# Mutating a minibinder against a DUF4265 protein

The target is a DUF4265 domain-containing protein from Betaproteobacteria.

Target sequence: MQNRTPISIADLEVALEWSSSGQPYESQAFIDRTTGELHLQSMHGELGELLPPDLEDSSQYIAMPHKNDLDLGRQLVFDFADSESPHMADEVRRIFREKGAYGRFKVLLERTGELQKWYEFENAATQKALLQWAEDNGFQVEGGNAN

Starting binder: SIAEKFKKEIEKLVDDPKDPLFKKRMALLALKLTKLAIAVKNDDDEDYIDELQHNIDSAAFLVKKFIKKNNGEEAAEILEKKKEEAKKEILALQ

Every structure and outcome here comes from prediction, and no affinity was measured.

## 1. His54Tyr

In the starting binder, our first template, His54 lay against the target's Tyr102 and Trp118 and hydrogen-bonded to its Glu122. The model judged the tyrosine mutant less likely to bind. Tyr54 kept those partners and added a hydrogen bond to Trp118, while binder Asp57 slipped off target Tyr119. The larger ring may have disturbed its neighbours.

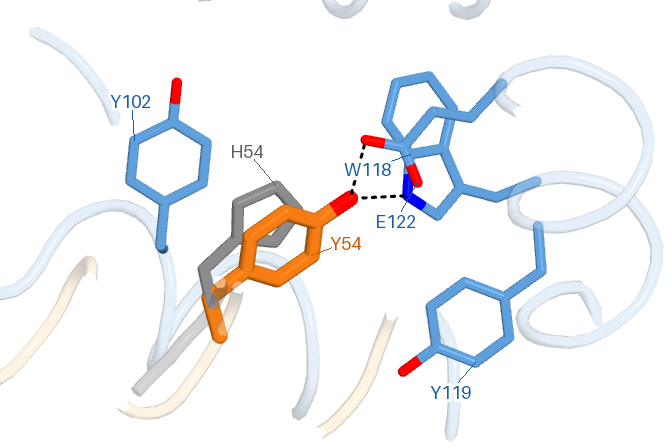
His54Tyr beside Tyr102, Trp118 and Glu122, with the old side chain gray, the new one orange and target residues blue. In every panel, a dashed line is a polar contact in that particular model; the text goes by what most predictions agree on, which may be fewer bonds.

## 2. Asp50Phe + Lys65Phe

Asp50 hydrogen-bonded to the target backbone at Ala101, Tyr102 and Gly103, and Lys65 touched target Asn147. Predicted binding became far less likely, and the binder could not be placed reliably. Aspartate suits the exposed backbone NH groups at a helix's start, which phenylalanine cannot satisfy, though either mutation could be responsible.

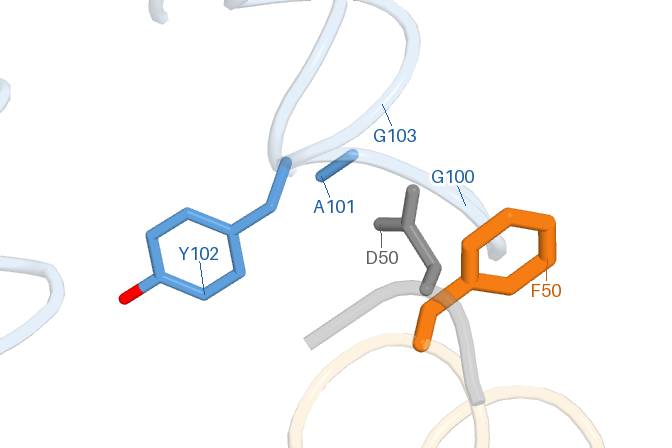
Asp50Phe with target residues Gly100 to Gly103.

## 3. His54Met + Asp57Asn + Lys83Phe

His54 bonded to target Glu122, Asp57 formed a salt bridge with target Lys106, and Lys83 sat near that same positive charge. This mutant was much less likely to bind, by the model. Met54 and Asn57 kept their packing but lost the polar links, and Phe83 found no partner. Those losses plausibly outweighed any relief from repulsion.

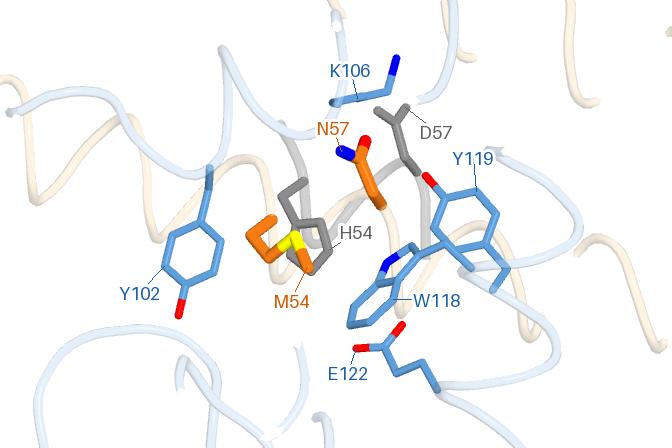
His54Met and Asp57Asn among target Tyr102, Lys106, Trp118, Tyr119 and Glu122.

## 4. Lys35Phe + Lys41Glu + Leu79Ile

Lys35 rested on target Ser21, while Lys41 and Leu79 had no lasting target contact. The model rated the trio more likely to bind, and it became the template. Phe35 still touched Ser21, and binder Ile38, Tyr48 and Phe61 picked up target His44, Gly22 and Gln116, respectively. A ring may seat this edge better, but the mutations were not separated.

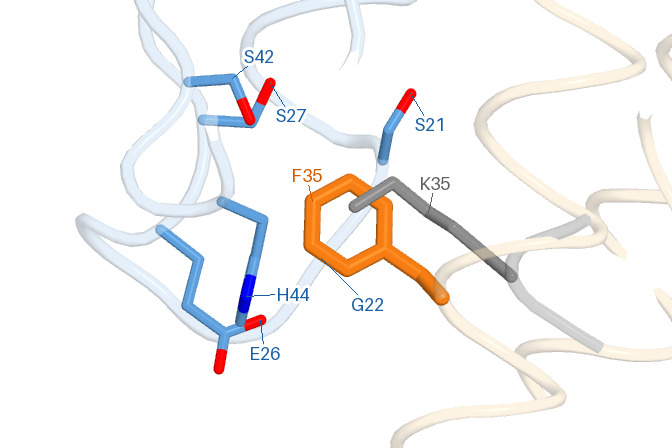
Lys35Phe near target Ser21, Gly22 and His44.

## 5. Lys32Tyr + Asp47Met + Phe61Lys

Lys32 and Asp47 formed salt bridges with target Glu17 and Lys99, respectively, and Phe61 covered target Gln116, Tyr119 and Glu120. The predicted chance of binding hardly moved, so the template stayed. In a shifted pose, Tyr32 hydrogen-bonded to Glu17, Met47 lost contact, and Lys61 paired with target Glu122. Gains and losses may have cancelled.

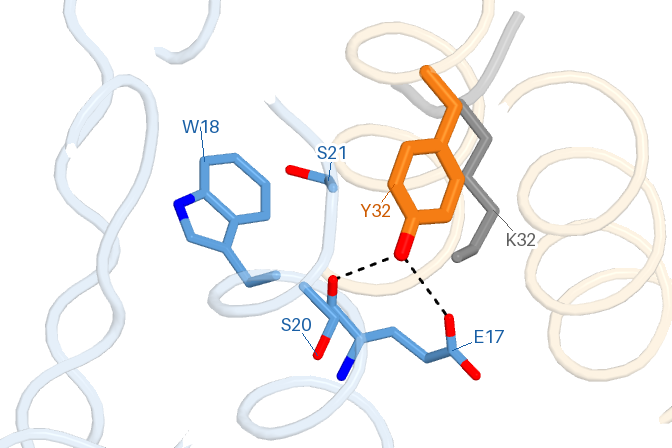
Lys32Tyr beside target Glu17 and Ser21.

## 6. Glu4Asp + Phe35Lys + Tyr48Lys

Glu4 had no steady partner, whereas Phe35 and Tyr48 leaned on the target's Ser21 and Gly22. Binding was less likely in the model. Lys35 gained a hydrogen bond to target Ser27, but Lys48 only grazed target Gln23, and binder Ile38 left target His44. Flexible lysines probably cover this loop less well than rings.

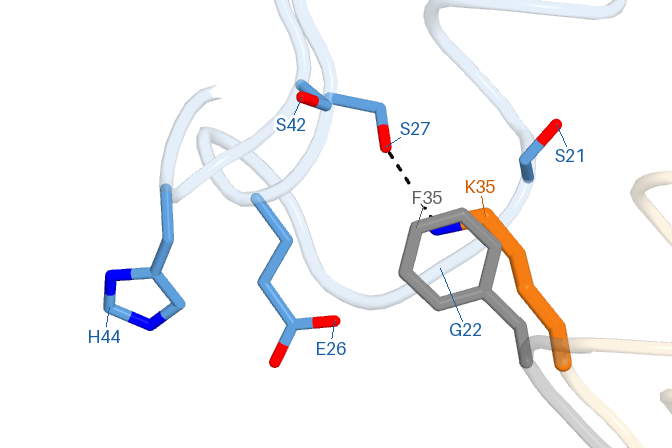
Phe35Lys near target Ser21, Ser27 and His44.

## 7. Arg25Glu + Tyr48Asn + Asn55Leu

Arg25 brushed target Ala146, Tyr48 lay on target Gly22, and Asn55 hydrogen-bonded to target Lys67. The modelled likelihood of binding fell sharply, and no dependable pose emerged. Possible causes include the lost ring, the lost hydrogen bond and a new negative charge near the target's acidic first helix.

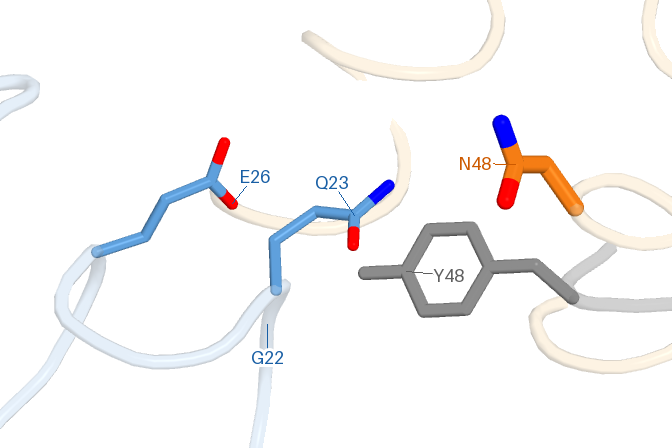
Tyr48Asn, laid onto the template's pose, with target Gly22, Gln23 and Glu26.

## 8. Phe35Tyr + Lys83Arg

Phe35 touched target Ser21, and Lys83 remained near target Lys106. By the model, this pair was more likely to bind, making it the new template. The pose shifted, and Tyr35 spread across target Ser21, Gly22, Glu26, Ser27 and His44, hydrogen-bonding to Ser42 and the Glu26 backbone. Arg83 had no steady contact. A snug polar pocket and reduced repulsion could both have helped.

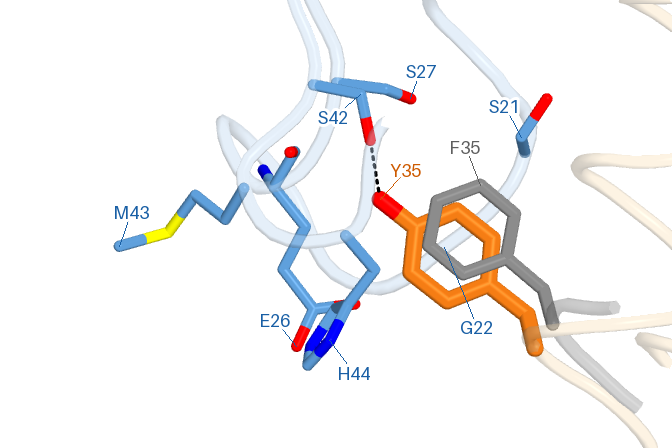
Phe35Tyr among target Ser21, Glu26, Ser27, Ser42 and His44.

## 9. Tyr35Phe

This mutation removed only the hydroxyl that linked Tyr35 to target Glu26 and Ser42. Without it, the model found binding less likely. Phe35 packed against the same residues but made neither hydrogen bond, suggesting that the pocket rewards a polar tip as well as a ring.

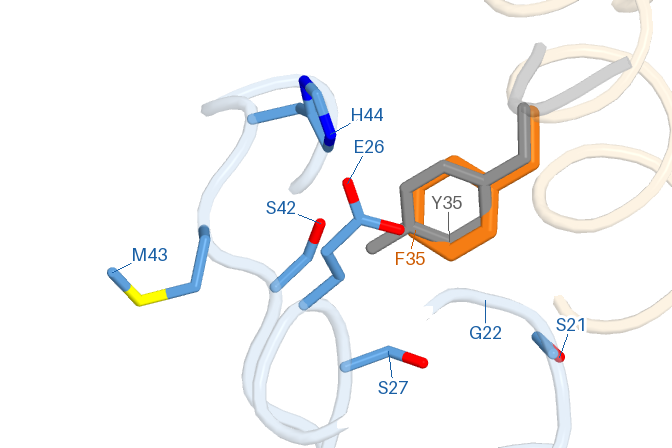
Tyr35Phe with target Glu26, Ser42 and His44.

## 10. Lys32Ile

Lys32 held target Glu17 through a salt bridge and a backbone hydrogen bond, and also bonded to target Ser21. The mutant was predicted to be about as likely to bind, and was not kept. Ile32 merely rested on Ser21. Exposed polar contacts compete with water, so these may have been worth little.

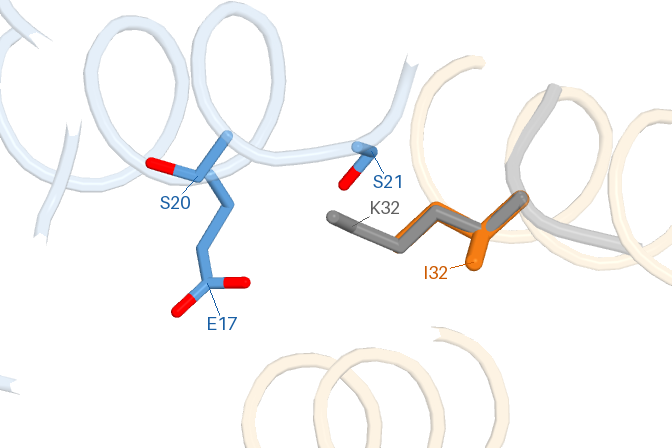
Lys32Ile beside target Glu17, Ser20 and Ser21.

## 11. Lys65Ser

In this template, Lys65 hydrogen-bonded to target Asn123. Serine made binding far less likely, according to the model. Ser65 reached no partner, and binder Phe61 lost its packing on target Glu120 and Asn123. A long polar side chain may hold this end of the helix against the target.

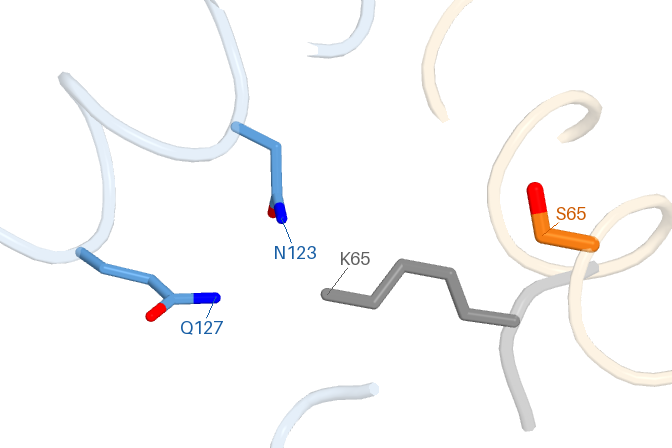
Lys65Ser near target Asn123 and Gln127.

## 12. Ile38Val + Tyr48Phe + Leu62Val

Ile38 touched target His44, Tyr48 hydrogen-bonded to the backbone of target Gln23, and Leu62 lay on target Glu13 and Glu17. Trimming all three left the binder less likely to bind in the prediction. Both valines lost those partners, and Phe48 packed on Gly22 and Gln23 without the hydrogen bond. Shorter reach is a plausible shared cause.

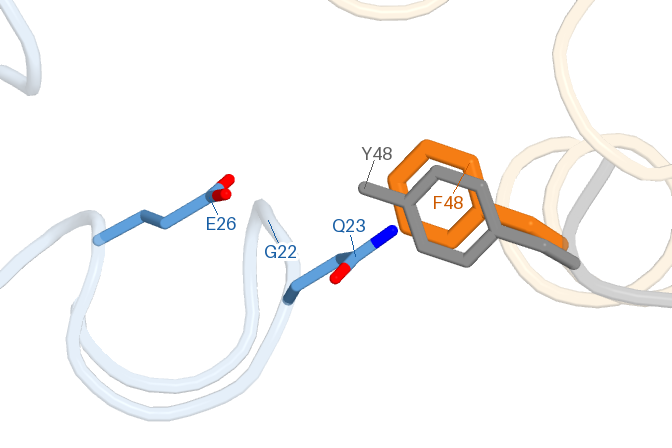
Tyr48Phe with target Gly22, Gln23 and Glu26.

## 13. Leu31Val + Tyr35Leu + Glu46Asp

Leu31 packed against target Trp18 and Ser21, Tyr35 filled its pocket, and Glu46 skimmed target Lys99 and Gly100. The model considered this mutant far less likely to bind. The pose moved, leaving Val31 on Trp18 alone, Leu35 on Ser21 alone and Asp46 out of contact. Losing Tyr35 probably contributed, given mutant 9.

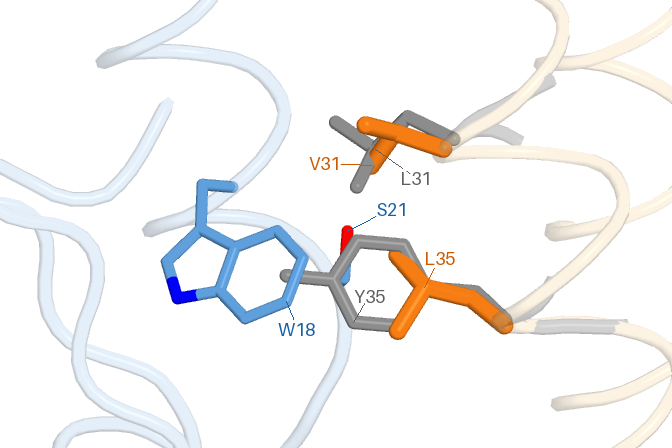
Tyr35Leu and Leu31Val near target Trp18 and Ser21, with the template laid onto the mutant's pose.

## 14. Gln53Ala

Gln53 made no consistent contact with the target. Alanine made the design more likely to bind, by the model, and was carried forward. Ala53 had no partner either, though binder Lys32 gained packing on target Ser21 and binder Glu51 bonded to target Asn68. No direct contact explains the gain, but alanine may have steadied the helix.

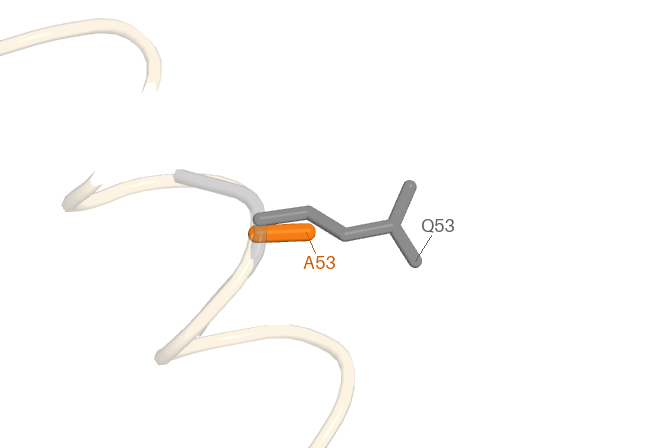
Gln53Ala, with no target residue near enough to draw.

## 15. Leu31Met + Phe66Leu

Leu31 now nestled among target Trp18, Ser21, Ser42 and Glu46, while Phe66 had no steady partner there. The pair lowered the predicted likelihood of binding. Met31 retained only Trp18, and binder Tyr35 lost target Gly22. Leucine's shape may fit this hollow best, although Leu66 could have altered the binder's own packing.

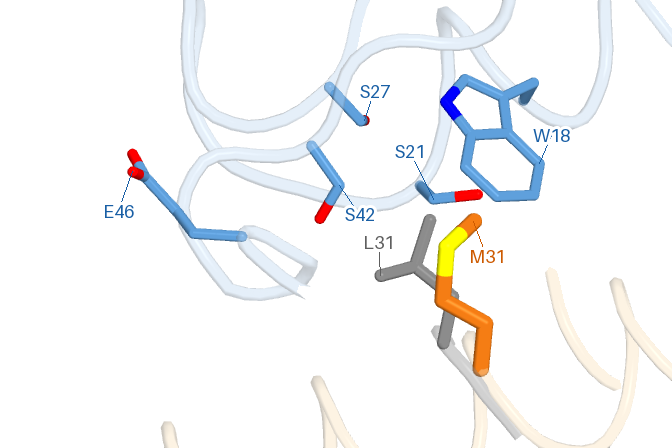
Leu31Met among target Trp18, Ser21, Ser42 and Glu46.

## 16. Asp47Ser + Glu51Tyr

Asp47 engaged target Lys99 and the Gly100 backbone, and Glu51 contacted target Asn68 and Tyr102. The model saw binding as neither more nor less likely, and the template stood. Ser47 scarcely reached Lys99, while Tyr51 bonded to the backbone of target Ser20. As in mutant 5, Asp47 seemed replaceable, though its loss may have been offset.

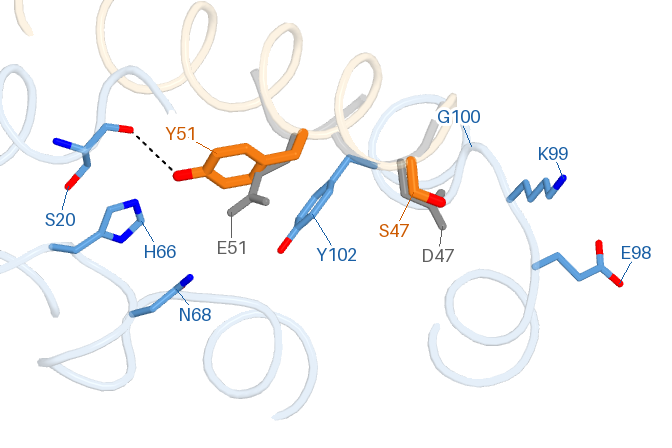
Glu51Tyr and Asp47Ser near target Ser20, Asn68, Lys99 and Tyr102.

## The final design

Mutant 14 was the best overall, carrying Lys35Tyr + Lys41Glu + Gln53Ala + Leu79Ile + Lys83Arg. Its interface was confidently predicted, and the model found it far more likely to bind than the start.

Final binder: SIAEKFKKEIEKLVDDPKDPLFKKRMALLALKLTYLAIAVENDDDEDYIDELAHNIDSAAFLVKKFIKKNNGEEAAEIIEKKREEAKKEILALQ

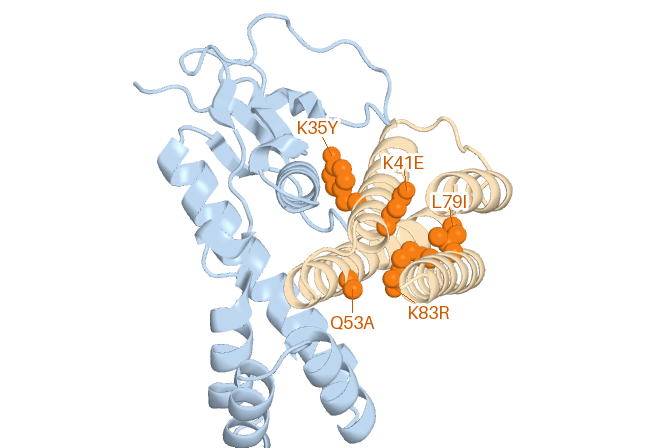
The final complex, with the target pale blue, the binder pale orange and side chains that differ from the start as orange spheres.

## What this target wants

The predictions favor a binder that engages the target with its second and third helices. Single mutations support tyrosine at binder position 35, in the pocket by target Glu26 and His44; histidine over tyrosine at 54, against target Tyr102 and Trp118; a long lysine at 65, reaching target Asn123; and alanine at 53, outside the interface.

Combined mutations suggest, less firmly, keeping binder Leu31 on target Trp18, Ile38 on His44, Tyr48 on Gln23 and Leu62 on Glu13 and Glu17. They also favor binder Asp50 against the target's Ala101 to Gly103 backbone, Asn55 by Lys67 and Asp57 opposite Lys106. Binder positions 32 and 47 appear more forgiving.

The changes to avoid, by the model, are shortening side chains that just reach the target and replacing these polar anchors with hydrophobic residues.